# Design review: a minibinder against a bacterial YdhG-like domain-containing protein

Target sequence: MKVNEKKPETIDAYISVFPEHTQKLLQQMRTTIKKAAPKAEEVISYGMPAFKLHSVLVYFAGYKNHIGFYPTPSGIKLFSDECADYKTSKGAVQFPLDKPLPVKLIKEITLFRVKEDKTNAAIKAAKKNTPKKKTVSSKKKL

Starting binder sequence: MLEFEDFTKEERKVLRKIMKRDGDLSYETLAAMIVWGPIGVTDGLSEEDLKIYNKIAKKLREAEQ

Modelled complex:
């Protein structure tokens, strides 16, 4: 099947297709992230809700038994102790639908991503405005 | 857990297409999305790329076991 047929264009449309309890938790994820990153734009990216400043800060998605939170590998690594009781990978953490969302943790991870995004954007802007350099990459690998 | 370098050149080309589609997505995030994520990660892939993607997804899901 072609998968470009119909994807949600808004986070509201995405959330609307889930069971009622999952919708409540997805809206809580959305509200928590929005409060932590009020200047971020709500977007759909890779078919799921995301919040974007200079780059995407975080993604999240609903599943049958979990909410998936994708705050980048740095977000997972920095908050690994706080994520210890959840199922994790290097790029994701899963929150069970039968437990309250860890609103404080989600907020803290999102705040970290806002700071990281600003730093990375400033570095990227400085590189774009700098004349081309060749000295840093002259070391050959043999 | 499979690393990006564990894939064939052909597979890495498809992974890079996906990672760069909406911005710079890390391999680690994409791998998590593929294992447990929505189908939306395949948007914009040709039928040939989808066949390769299915091989990638199978490898990642089997390594999860």
């Amino acid at each position: 099947m072609k998968v470009n047929e119909k994807k949600p264009e808004t986070i509201d449309a995405y959330i609307s297709v889930f069971p009622e309890h999952t919708q409540k938790l997805l809206q809580q994820m959305r509200t928590t992230i929005k409060k932590a990153a009020p200047k971020a734009e709500e977007v759909i990216s890779y078919g799921m809700p995301a919040f974007k400043l200079h780059s995407v800060l975080v993604y999240f998605a609903g599943y049958k038994n979990h909410i998936g939170f994708y705050p980048t590998p740095s977000g997972i690594k920095l908050f690994s102790d706080e994520c210890a009781d959840y199922k994790t990978s290097k790029g994701a953490v899963q929150f069970p639908l039968d437990k309250p969302l860890p609103v404080k943790l989600i907020k803290e991870i999102t705040l970290f991503r806002v700071k990281e995004d600003k730093t990375n954007a400033a570095i990227k802007a400085a590189k774009k405005n700098t004349p081309k350099k060749k000295t840093v990459s002259s070391k050959k690998k043999l | 857990m499979l690393e990006f370098e564990d894939f064939t050149k052909e597979e890495r080309k498809v992974l890079r297409k996906i990672m760069k589609r909406d911005g710079d997505l890390s391999y680690e995030t994409l791998a998590a999305m593929i294992v447990w994520g929505p189908i939306g990660v395949t948007d914009g892939l040709s039928e040939e790329d989808l066949k390769i993607y299915n091989k990638i997804a199978k490898k990642l899901r089997e390594a999860e076991q």

Every structure and every effect on binding described here is predicted by computation, not measured.

## 1. E3→A

Replacing E3, in the binder's opening loop, with alanine leaves predicted affinity about level with the starting design, which remains the reference. The salt bridge to target K90 disappears and alanine makes no lasting contact, so this charge pair appears dispensable.

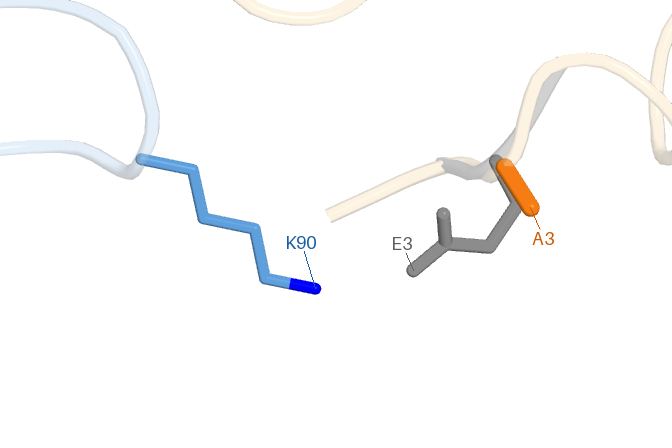
E3→A beside target K90, with the old side chain gray, the new one orange and target residues blue. Each close-up shows one of several predicted models, with close polar atoms joined by dashes; the text follows the consensus of the predictions, so the two can differ.

## 2. D22→E

Predicted affinity holds steady with D22→E, in the loop after binder helix 1, and the reference is unchanged. Aspartate hydrogen-bonds to target S45 and the backbone of Y46, and rests against Y46. The longer glutamate keeps these interactions and adds others, including a salt bridge to target K7, without evident benefit.

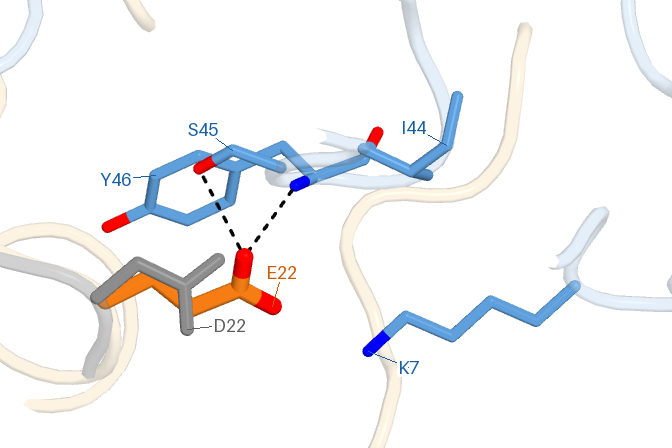
D22→E with target K7, S45 and Y46.

## 3. W36→D

With W36→D in binder helix 2, predicted affinity rises, and this variant becomes the reference. Tryptophan lies against target K87, S89 and Q94. Aspartate instead sits against target Y63, H66 and Y70 and hydrogen-bonds to H66, Y70 and Q94. A compact carboxylate can accept several hydrogen bonds, which probably suits these polar side chains better than a bulky ring does.

Elsewhere, binder A32 gains contact with target G91 and A92, while binder T29 and V41 lose their packing against target Y70 and Y46, respectively.

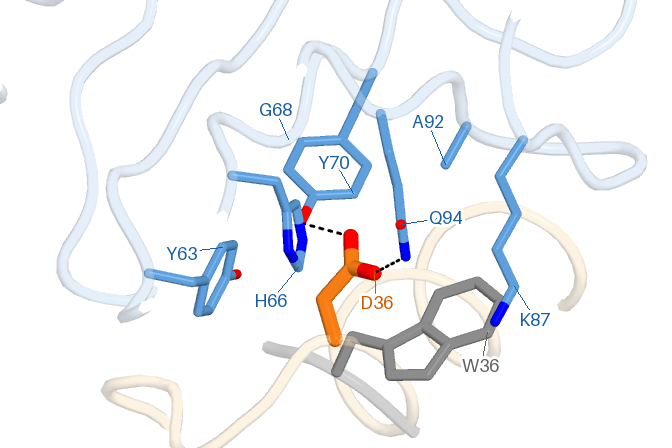
W36→D among target Y63, H66, Y70, K87 and Q94.

## 4. R21→A and D22→E

This variant pairs R21→A, at the end of binder helix 1, with D22→E in the adjoining loop. Predicted affinity rises, and both replacements enter the reference.

Position 21 only grazes target Y46, before and after. E22 gains a salt bridge to target K7 and a second hydrogen bond with Y46, while giving up the bond to S45. Removing the arginine may help the glutamate pair with K7. However, D22→E alone made no difference in the starting design and R21→A is untested alone, so neither can take the credit.

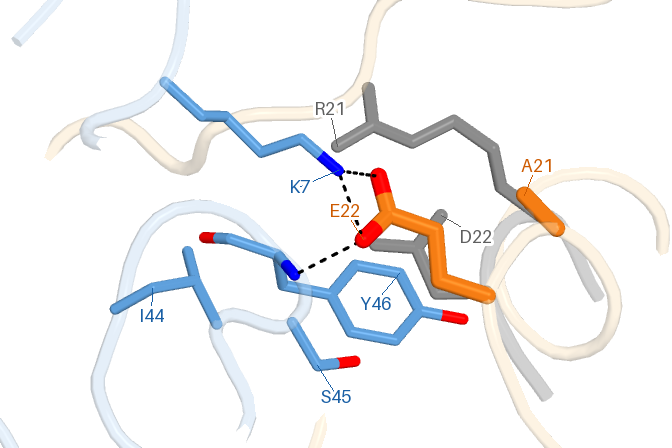
R21→A and D22→E near target K7, S45 and Y46.

## 5. L30→A and P38→N

Combining L30→A in binder helix 2 with P38→N in the following loop makes predicted affinity fall sharply, and neither is kept. In the reference, L30 has no persistent target contact and P38 only brushes target M1. The variant cannot be placed reliably on the target, so contacts offer no explanation. Leucine may support the binder's fold and proline may stiffen the loop, but their effects cannot be separated.

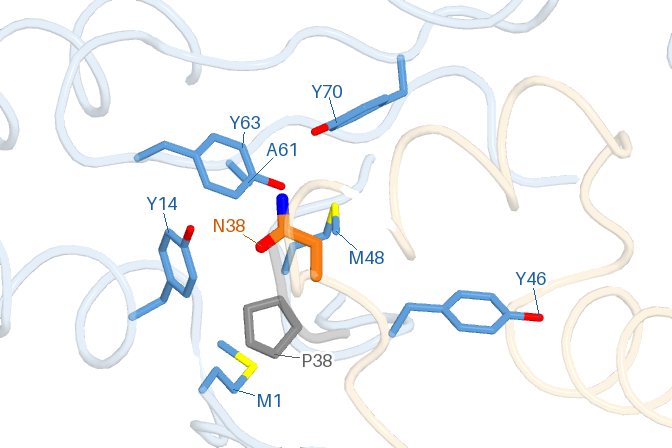
P38→N laid onto the reference pose, near target M1, Y46, M48 and Y63.

## 6. I18→W and E28→L

The replacements are I18→W in binder helix 1 and E28→L in helix 2. Predicted affinity falls steeply, so the reference stands.

Tryptophan keeps the backbone hydrogen bond to target Y46 and adds packing against it, while leucine touches target P73 and K90 as glutamate does. Yet the binder shifts, bringing its L50 against target V3. Extra bulk at 18, loss of the negative charge near K90, or both could be responsible.

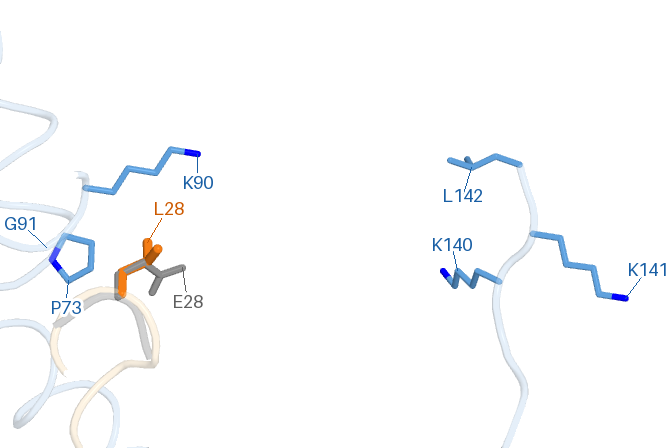
E28→L with target P73, K90 and G91.

## 7. E22→F

E22→F, in the loop after binder helix 1, brings a large fall in predicted affinity and is dropped. Phenylalanine lies against target S45, Y46 and Y59, and its backbone hydrogen-bonds to Y59, but the K7 salt bridge and both hydrogen bonds with Y46 are gone.

The losses spread: binder I18 and M19 lose their backbone bonds to target Y46, and binder L25 no longer rests on it. New packing by binder A21 and T29 does not compensate. The glutamate seems to help organize this whole segment around Y46.

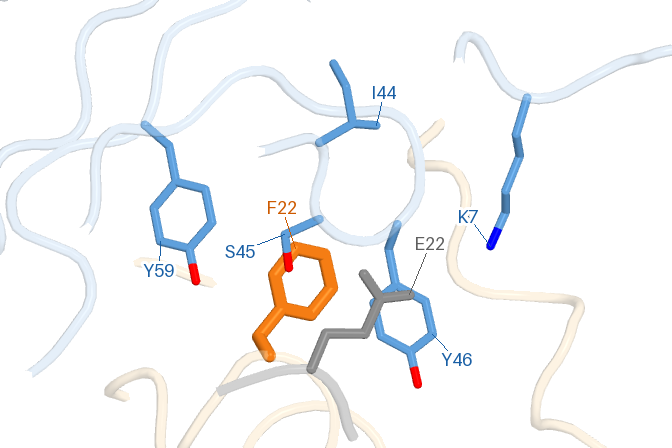
E22→F among target K7, S45, Y46 and Y59.

## 8. K51→E

Reversing a charge in binder helix 3 with K51→E has no clear effect on predicted affinity. Neither side chain makes sustained contact with the target, and the reference keeps K51.

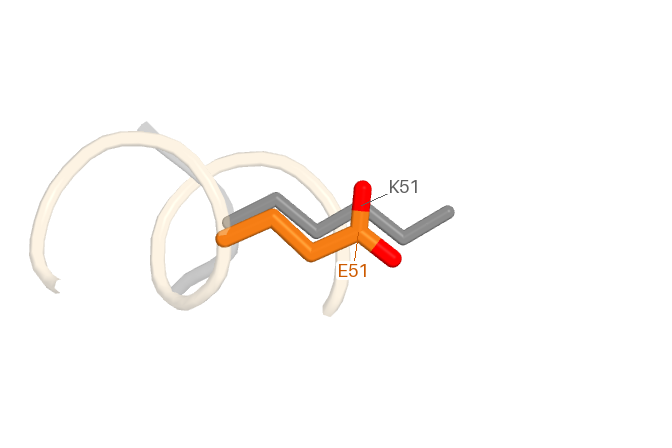
K51→E, with no target residue close enough to draw.

## 9. K20→H

After K20→H in binder helix 1, predicted affinity is much the same, and the lysine stays. Both residues merely skim target Y46, which suggests that this side chain contributes little to the interface.

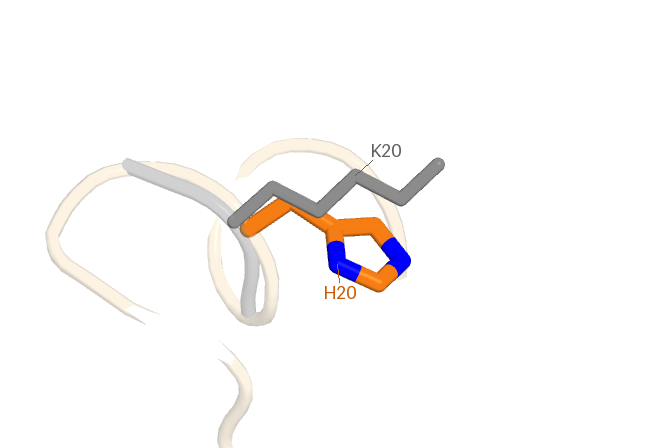
K20→H, with no target residue within drawing distance.

## 10. E28→A and M33→L

Two replacements in binder helix 2, E28→A and M33→L, together send predicted affinity far below the reference and are discarded. Alanine still touches target K90 but loses P73 and carries no charge. Leucine keeps target M48 and Y70 but loses Y59, which the longer, unbranched methionine reaches. Packing against target Y70 also passes from binder A32 to T29. Either replacement could account for the fall.

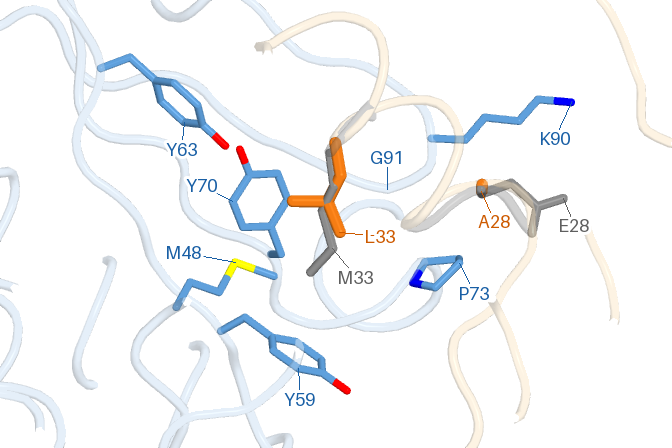
E28→A and M33→L with target M48, Y59, Y70, P73 and K90.

## 11. E64→D

E64→D, near the end of binder helix 3, leaves predicted affinity essentially unchanged and is not adopted. Aspartate forms a salt bridge with target K87, where glutamate has no stable contact. A charge pair so near the chain's end may gain little over interacting with water.

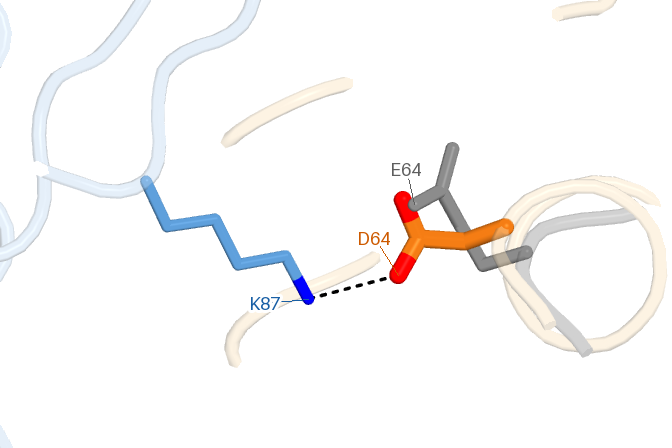
E64→D beside target K87.

## 12. S26→A

With S26→A, in the loop before binder helix 2, predicted affinity neither rises nor falls appreciably, so the reference retains serine. Both small residues sit against target P73, and the hydroxyl appears unnecessary.

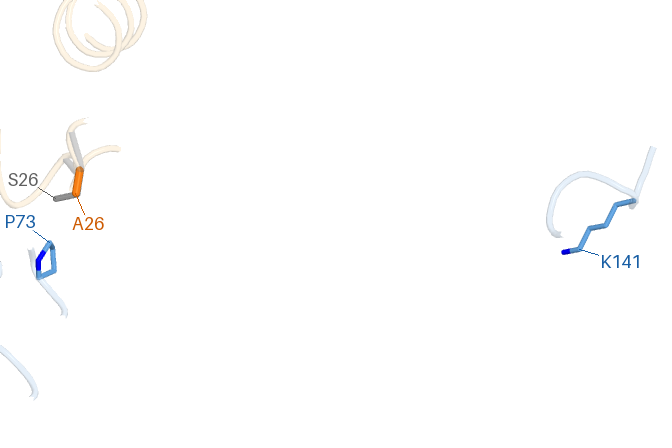
S26→A near target P73 and K141.

## 13. A21→L

Enlarging the last side chain of binder helix 1 through A21→L gives about the same predicted affinity, and alanine is retained. Leucine, like alanine, makes only glancing contact with target Y46, so its extra nonpolar surface seems to go unused.

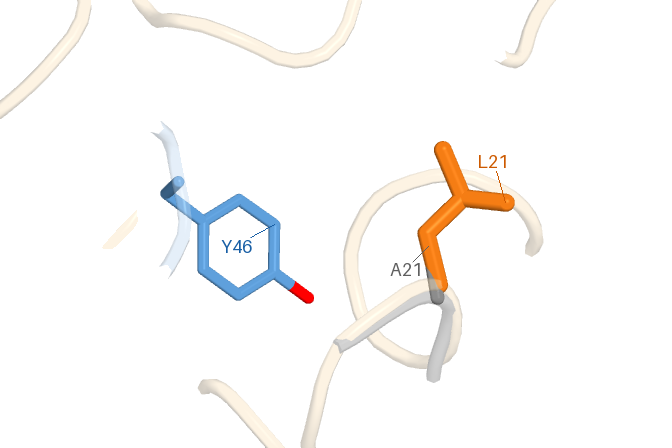
A21→L beside target Y46.

## 14. T29→K

When T29→K is made in binder helix 2, predicted affinity falls heavily, and the reference keeps T29. Threonine lightly touches target Y70, T72, P73 and G91. The variant has no dependable bound arrangement, so its contacts are unknown. A long, positive side chain plausibly fits poorly where the helix runs so close to the target.

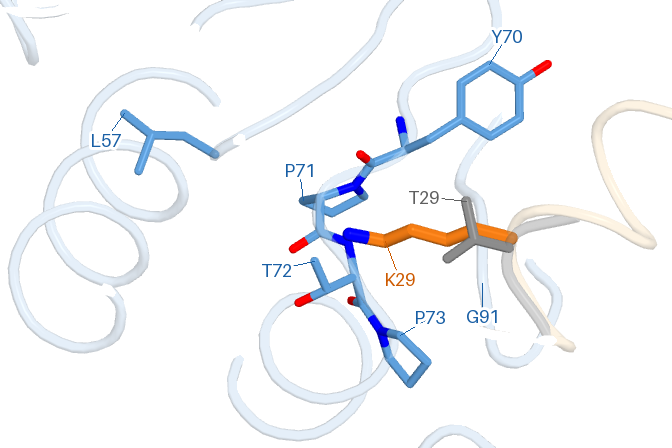
T29→K laid onto the reference pose, among target Y70, T72, P73 and G91.

## 15. E22→L

E22→L puts a branched aliphatic residue in the loop after binder helix 1. Predicted affinity falls sharply, and glutamate stays.

Like phenylalanine, leucine contacts target S45, Y46 and Y59 and trades the polar links with K7 and Y46 for a backbone bond to Y59. Binder I18, M19 and L25 again lose their hold on Y46. Added packing, including binder I39 against target M48, apparently cannot substitute for that network.

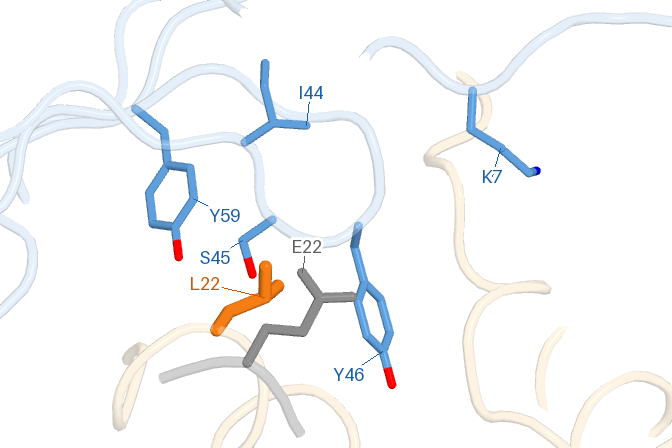
E22→L with target K7, S45, Y46 and Y59.

## 16. E22→M

At the same binder loop position, E22→M causes another large fall in predicted affinity and is set aside. Methionine lies against target Y46 and Y59 with a backbone bond to Y59, while the salt bridge and the same links to Y46 vanish. Because methionine is flexible and near glutamate in size, lost polarity is a likelier cause than shape.

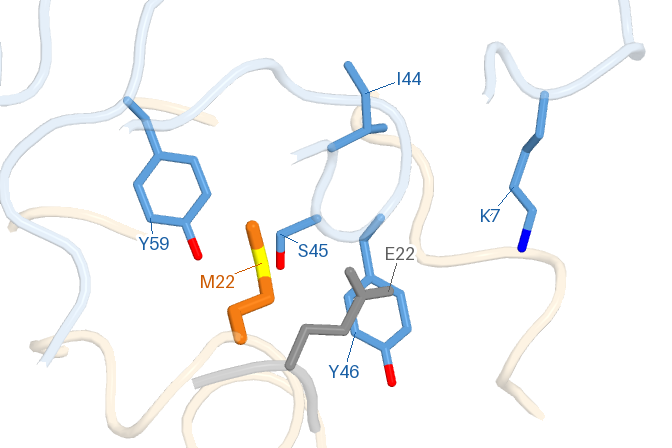
E22→M near target K7, Y46 and Y59.

## 17. E22→T

With E22→T in this binder loop, predicted affinity falls, though less than with the nonpolar replacements, and the reference is unchanged. Threonine loses the salt bridge to target K7 but hydrogen-bonds to S45, Y46 and Y59 and still rests against Y46. The backbone bonds from binder I18 and M19 survive.

A hydroxyl thus seems a partial substitute for a carboxylate. Since aspartate matches glutamate in variant 2 without bridging to K7, that salt bridge alone is unlikely to explain the preference for an acid.

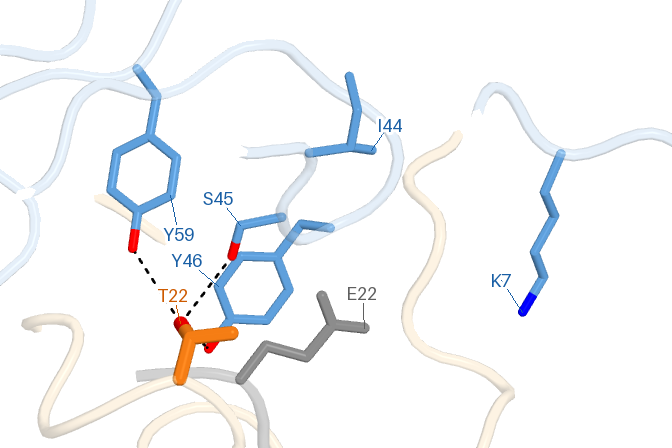
E22→T among target K7, S45, Y46 and Y59.

## 18. E28→K

The charge reversal E28→K in binder helix 2 lowers predicted affinity and is not carried forward. Both residues lie against target P73 and K90, so the contacts alone do not explain the fall. Repulsion from K90 is a reasonable inference, and a preference for negative charge here also fits variants 6 and 10, although each includes a second replacement.

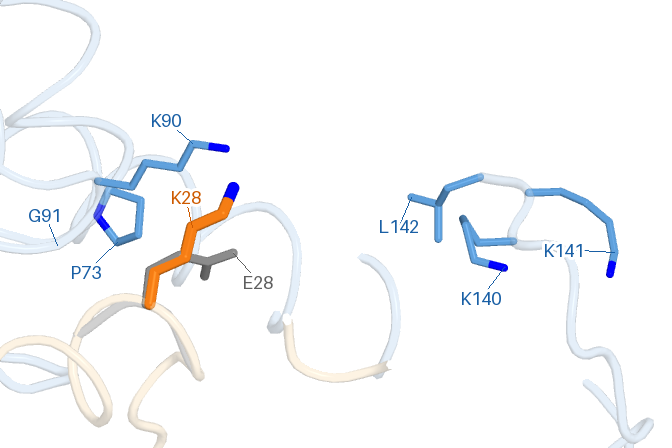
E28→K with target P73, K90 and G91.

## The resulting design and what the target favors

The best design is variant 4, which carries R21→A, D22→E and W36→D. Its predicted affinity is far above that of the starting design, and its interface is modelled with confidence.

Final binder sequence: MLEFEDFTKEERKVLRKIMKAEGDLSYETLAAMIVDGPIGVTDGLSEEDLKIYNKIAKKLREAEQ

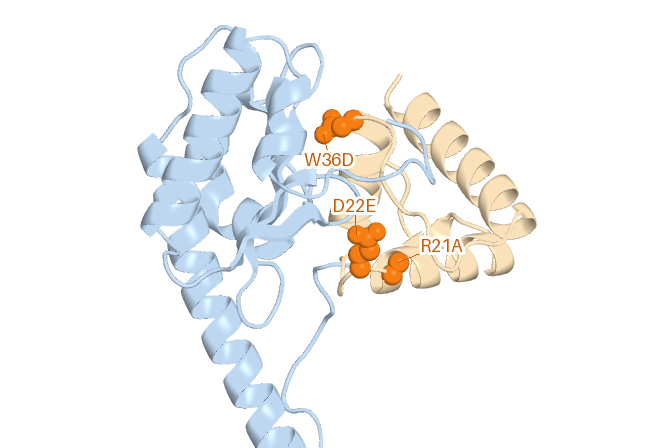
The final complex, with the target pale blue, the binder pale orange and side chains that differ from the start as orange spheres.

The predictions favor two acidic anchors on the binder. Aspartate at 36 hydrogen-bonds to target H66, Y70 and Q94, and is the only replacement that raises predicted affinity by itself. An acid at 22 engages target Y46, with glutamate also reaching K7. The backbones of binder I18, M19 and G40 complete the hydrogen bonding around Y46.

Between the anchors, binder L25, A32 and M33 provide nonpolar packing across target Y46, M48, Y59 and Y70, though none is varied alone. The predictions also favor glutamate at 28, beside target K90, and the compact threonine at 29. Binder positions 3, 20, 21, 26, 51 and 64 tolerate the single replacements tried.

The choices to avoid are nonpolar residues at 22, and to a lesser degree threonine, along with lysine at 28 or 29 and tryptophan at 36. The paired replacements at 18 and 28, 28 and 33, and 30 and 38 warrant caution until they are tested separately.